# Side-chain swaps in a nanobody against a stress-response barrel protein

The target was the stress-response A/B barrel domain-containing protein from Pentapetalae.

Target sequence: MGEFKHLAVVKFKDGAAVDEILKGLQDLISQVDTVKSFEWGQDLESHEMVRQGFTHVFTVTFGTKDEFDAYVAHPKHVEFSTVFLAAIEKVVVLDFHSISVKPTPAA

Starting nanobody (VHH), numbered sequentially along the chain: QVQLQESGGGLVQAGDSLRLSCAASGRTFSLKVVGWFRQAPGKEREFVAGIILSNGNTHYADFVKGRFTISRDNVKNTVYLQMNSLKPEDTAVYYCAAARSALWIVWELNYDYWGQGTQVTVSS

All structures and binding effects described here were predicted by computation, and none is an experimental finding.

## CDR2 and CDR3 against the target's helices and strands

The first variant, I52L/A102L/L103N, was inferior to the starting design by the score. Originally, binder I52 in CDR2 rested on target A73. In CDR3, A102 grazed target V72, while L103 lay against target H6, V72 and V93. The variant could not be placed reliably on the target. A polar amide in that largely nonpolar site was a plausible cause, but the three swaps were not separated. The starting design remained the incumbent, the best so far and the basis for the next variant.

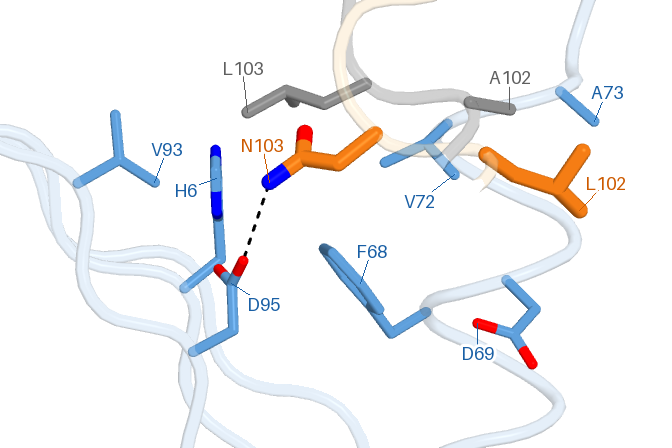
L103N and A102L near target H6, V72, A73 and V93, with old side chains in gray, new ones in orange and target residues in blue. In every panel, a dashed line is a polar contact in that particular model; the text counts only contacts that most of the models share.

W104G was predicted to destabilize the complex. This CDR3 tryptophan had spanned target S81, F84 and L85 on a helix and V91 and V93 on a strand. With glycine, no dependable binding arrangement emerged. Removing the side chain probably uncovered a hydrophobic patch, and may also have loosened the loop.

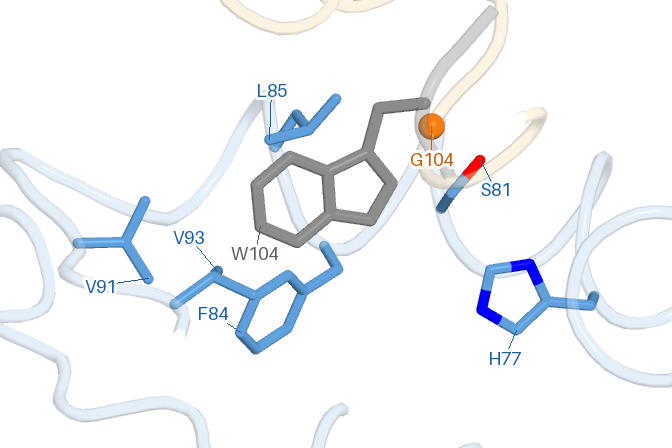
W104G beside target S81, F84, L85, V91 and V93.

## CDR1, away from the contact surface

F29S left the modelled interface about as good as before. Neither phenylalanine nor serine made a lasting contact with the target, which probably explains why so large a chemical change mattered so little. The incumbent kept F29.

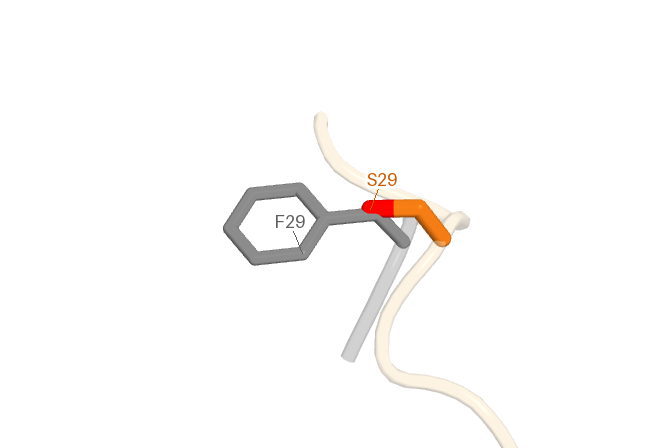
F29S, with no target residue near enough to be drawn.

## Around target V78, E79 and T82

With H59K in CDR2, the modelled interface improved. Histidine had touched only target V78. Lysine kept that contact, reached target T82 and formed a salt bridge with target E79. Its shape seemed to suit this helix, offering a hydrocarbon stem for the valine and a positive tip for the glutamate. Elsewhere, binder N57 gained a hydrogen bond to the backbone of target A73 and binder V106 settled against T82, while binder W104 lost touch with target V91 and V93. This variant became the incumbent.

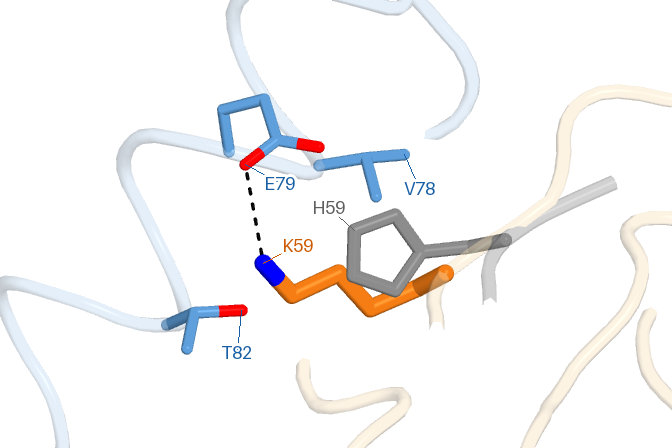
H59K alongside target V78, E79 and T82.

V106N was expected to hurt binding badly. The CDR3 valine had leaned on target T82, and the asparagine variant had no trustworthy placement. The two side chains are similar in size, so polarity was the likelier problem: valine can sit against a threonine methyl group, whereas an amide sheds water at a cost unless it finds hydrogen-bond partners.

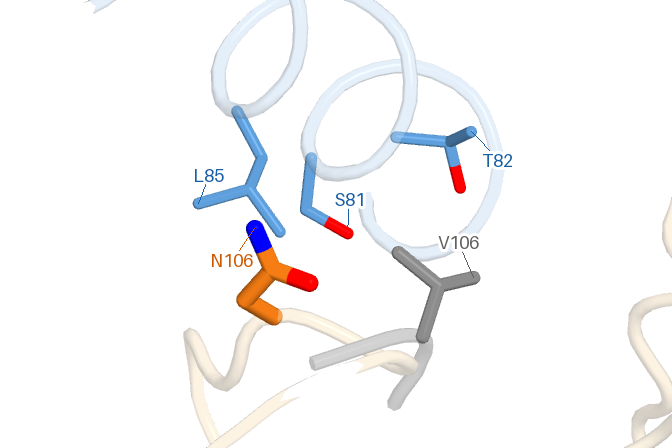
V106N, overlaid on the earlier design's pose, with target S81, T82 and L85.

K32D/K59Y/L103R was far inferior by the score. In the incumbent, binder K32 in CDR1 and K59 formed salt bridges with target D69 and E79 respectively, and binder L103 contacted target H6 and V93. The new contacts could not be established. Each swap carried a possible penalty: aspartate would face another acid, tyrosine could not supply a positive charge, and arginine brought charge to a leucine site.

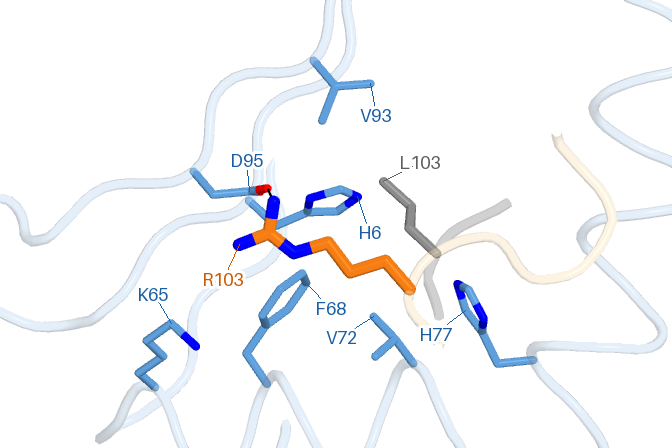
L103R among target H6, F68, V72, H77 and V93.

K59N made the modelled interface deteriorate sharply. Asparagine still touched target V78, but the salt bridge to E79 and the contact with T82 disappeared. Binder N55 and N57 also lost their hydrogen bonds to the backbone of target A73, and binder V106 left T82. Binder W104 regained target V91 and V93, which did not make up the difference. Together with the histidine result, this suggested that lysine's reach and charge helped seat the neighbouring residues too.

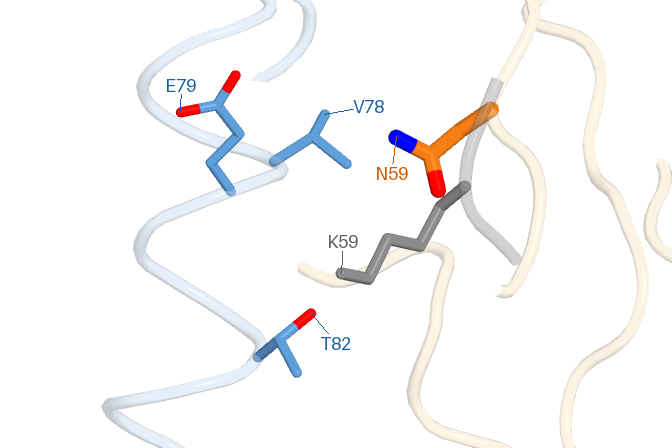
K59N next to target V78, E79 and T82.

## The backbone of target A73

N55L was predicted to destabilize the complex severely. The CDR2 asparagine had hydrogen-bonded to the backbone of target A73, and with leucine the binder's position became uncertain. A leucine side chain can neither donate nor accept a hydrogen bond, so this spot apparently needed a polar group more than added hydrophobic surface.

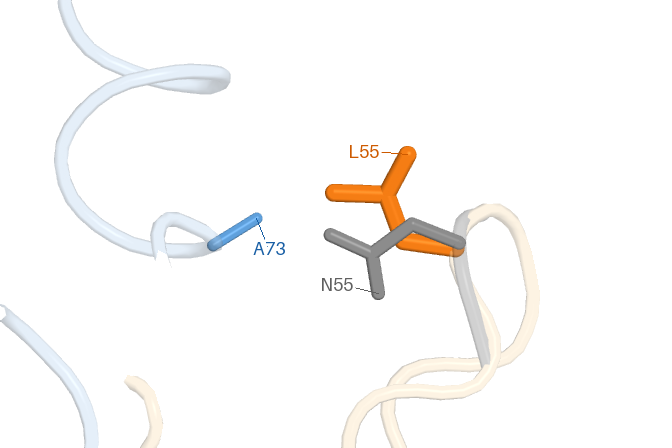
N55L, superimposed on the earlier design's pose, beside target A73.

## CDR3 and the surface from target V72 to V93

By the score, L103F was much inferior to the incumbent. Leucine had contacted target H6 and V93, both on strands. Phenylalanine retained H6, exchanged V93 for the helical residues V72 and H77, and made a hydrogen bond from its backbone to target S81. These contacts alone did not explain the result. Perhaps the rigid ring fitted less comfortably than a branched aliphatic chain, despite touching more of the target.

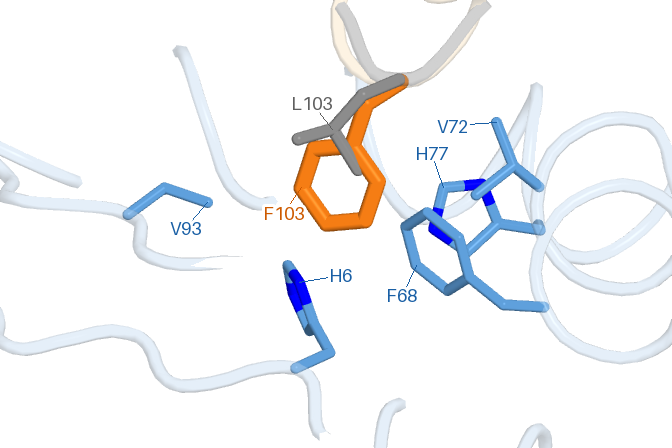
L103F surrounded by target H6, F68, V72, H77 and V93.

W104L was expected neither to help nor to hurt appreciably. Tryptophan had covered target S81, F84 and L85, whereas leucine only brushed S81. The contacts did not account for this tolerance, although comparison with glycine suggested that a medium-sized nonpolar side chain was enough. W104 stayed in the incumbent.

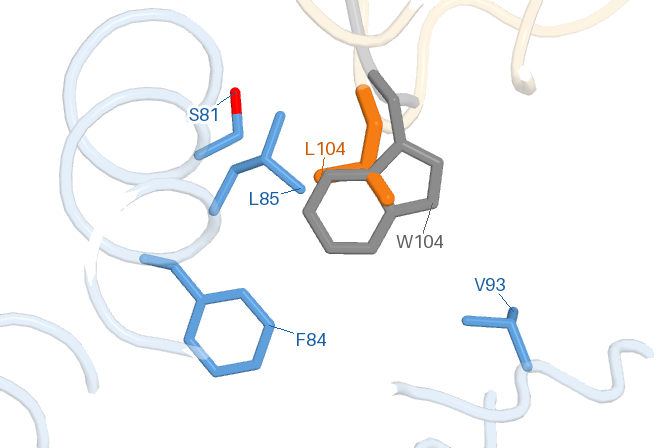
W104L near target S81, F84, L85 and V93.

The modelled interface deteriorated greatly with N55K/L103R/V106Q. The swaps replaced the asparagine bonded to target A73, the leucine against target H6 and V93, and the valine on target T82. No reliable complex was obtained. Other single swaps had already been costly at all three positions, so any of these longer polar or charged side chains could have contributed.

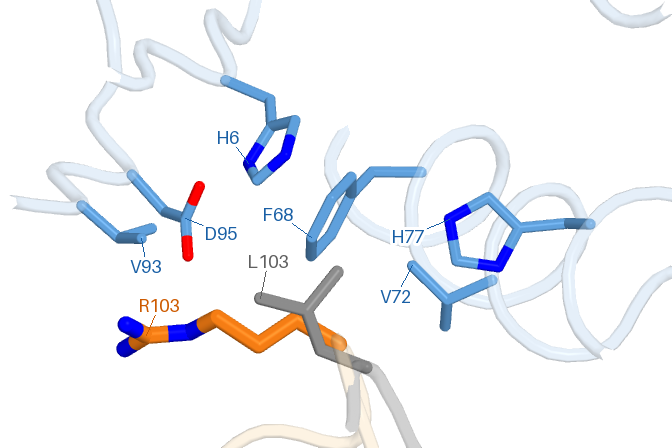
L103R with target H6, F68, V72, H77, V93 and D95.

I105W was predicted to be strongly destabilizing. Binder I105 had sat against target V78, and the tryptophan variant found no well-defined orientation. Since both residues are hydrophobic, shape was the probable issue. An indole may have been too bulky beside a valine that binder K59 also contacted.

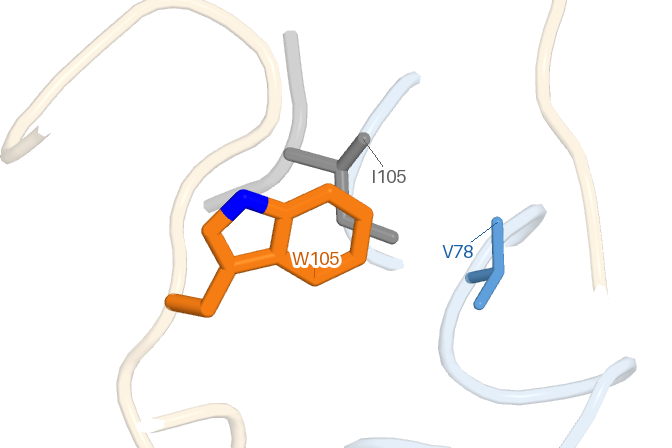
I105W, laid over the earlier design's pose, at target V78.

A102T was far inferior by the score. Alanine had made only glancing contact with target V72, and the threonine variant could not be positioned with confidence. So light a contact did not readily explain the loss. Threonine's branch close to the backbone may have crowded the target or altered the shape of CDR3.

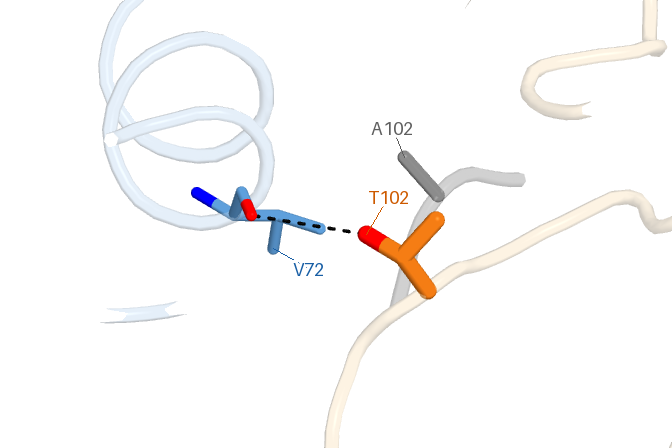
A102T opposite target V72.

## Around target P75 and the neighbouring CDR3 sites

N57T was predicted to stabilize the complex. The CDR2 asparagine had touched target P75 and hydrogen-bonded to the backbone of A73. Threonine gave up that bond and lay against both P75 and V78. Nonpolar contact with proline and valine was apparently worth more here, perhaps because binder N55 still held the A73 backbone. The new incumbent carried N57T/H59K.

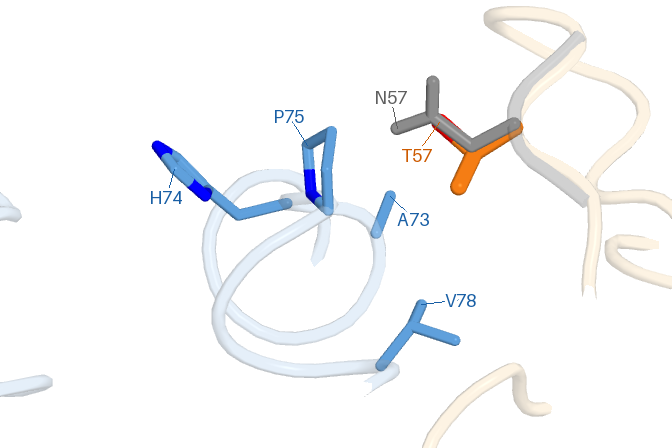
N57T beside target A73, H74, P75 and V78.

I52V/T57D/L103M was expected to hurt considerably. Binder I52 had contacted target A73, T57 had contacted target P75 and V78, and L103 had contacted target H6 and V93. The variant's placement was too uncertain to assign contacts. Valine shortened the reach, aspartate brought negative charge toward target E79, and methionine lacked leucine's branching, but their individual effects remained unknown.

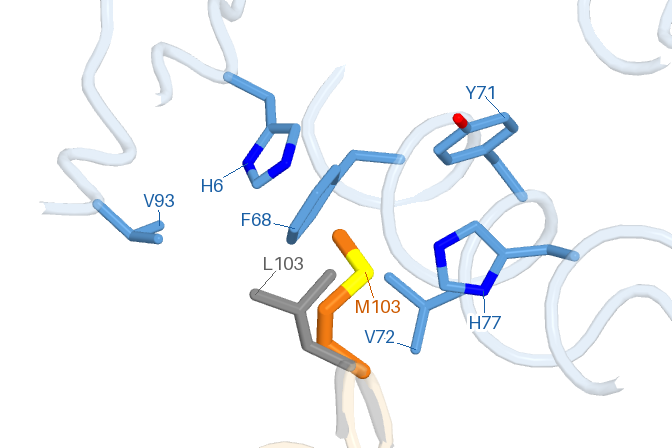
L103M amid target H6, F68, Y71, V72, H77 and V93.

V33A/T57Y/W104Y was superior by the score and became the incumbent. Binder Y57 preserved the contacts with target P75 and V78 and added a hydrogen bond to E79. Binder Y104 kept target S81, F84 and L85 and also reached V93, while binder A102 and L103 closed onto target V72. Position 33 in CDR1 had no persistent target contact before or after. Tyrosine's pairing of a broad ring with a hydroxyl plausibly suited both sites, though no single swap could be credited.

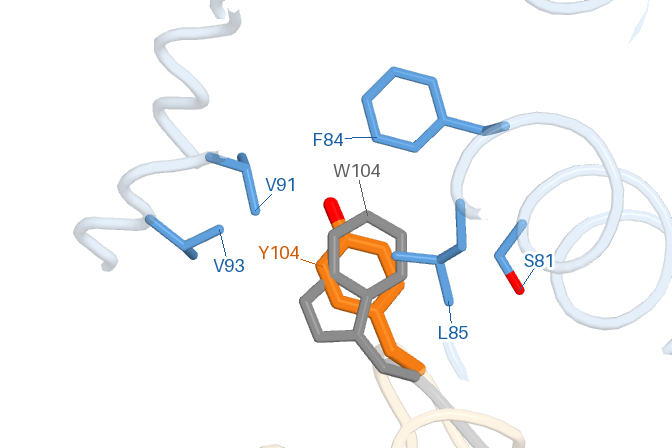
W104Y against target S81, F84, L85, V91 and V93.

## CDR3 along target V78 to L85

I105Y caused a large deterioration in the modelled interface. Where isoleucine had rested against target V78, tyrosine only skimmed it. Binder K59 also lost its close packing with target V78 and E79, and binder Y104 lost target V93. As with tryptophan at this position, an aromatic ring seemed to fit poorly, here disturbing contacts in both CDR2 and CDR3.

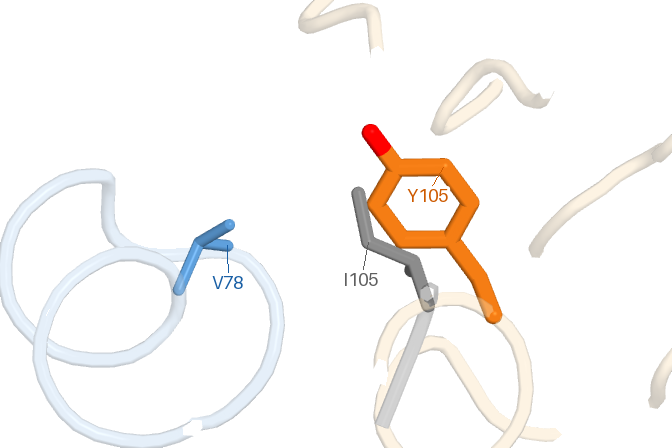
I105Y next to target V78.

Y104E was predicted to destabilize the complex greatly, leaving the incumbent unchanged. Glutamate hydrogen-bonded to target S81 and still touched S81 and L85, but lacked tyrosine's contacts with F84 and V93. Binder A102 also lost its packing against target V72, as did binder W107 against target V91. The new hydrogen bond probably could not repay the cost of placing a charge on a hydrophobic patch.

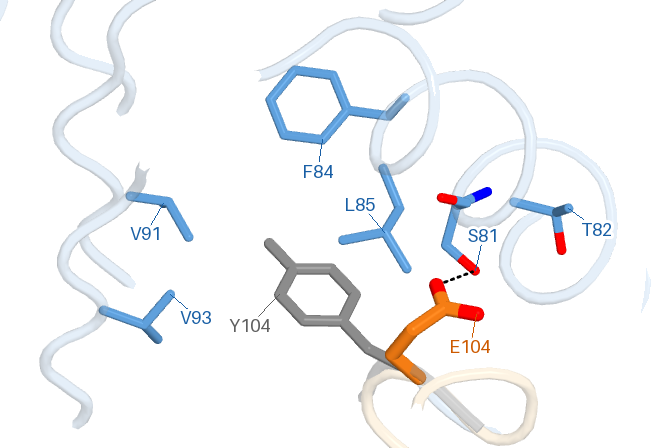
Y104E with target S81, T82, F84, L85, V91 and V93.

## The interface as a whole

The best design overall carried V33A/N57Y/H59K/W104Y relative to the start. It was far superior to the starting nanobody by the score, and its interface was predicted with confidence.

Final sequence: QVQLQESGGGLVQAGDSLRLSCAASGRTFSLKAVGWFRQAPGKEREFVAGIILSNGYTKYADFVKGRFTISRDNVKNTVYLQMNSLKPEDTAVYYCAAARSALYIVWELNYDYWGQGTQVTVSS

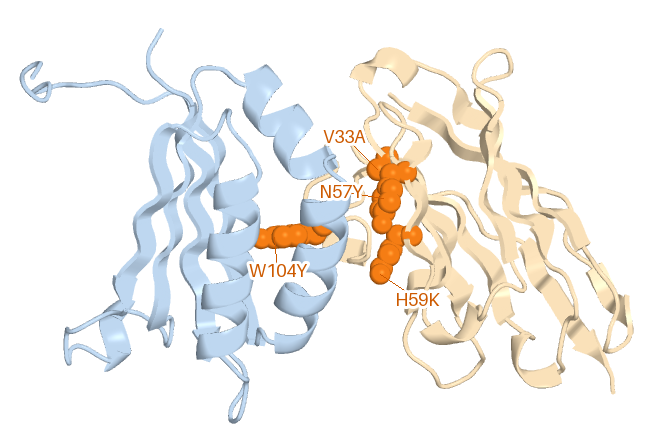
The whole final complex, with the target in pale blue, the binder in pale orange and side chains that differ from the start as orange spheres.

Against this target, the predictions favored a closely fitted, mostly hydrophobic CDR3. That meant a small alanine at binder position 102, leucine at 103 against target H6, V72 and V93, and branched aliphatic residues at 105 and 106 against target V78 and T82. Position 104 was more permissive, accepting tryptophan, leucine or, alongside other swaps, tyrosine. Binder W107 covered target L85 and V91 but was never varied.

In CDR2, they favored lysine at 59 to pair with target E79, asparagine at 55 to bond with the A73 backbone, and a threonine or tyrosine at 57 to lie across target P75 and V78. Binder I52 on target A73 and binder K32 opposite target D69 were retained, although neither was tested alone.

The predictions argued against aromatic rings at binder positions 103 and 105, threonine at 102, glycine or glutamate at 104, a polar amide at 106, and giving up either the N55 hydrogen bond or the K59 salt bridge.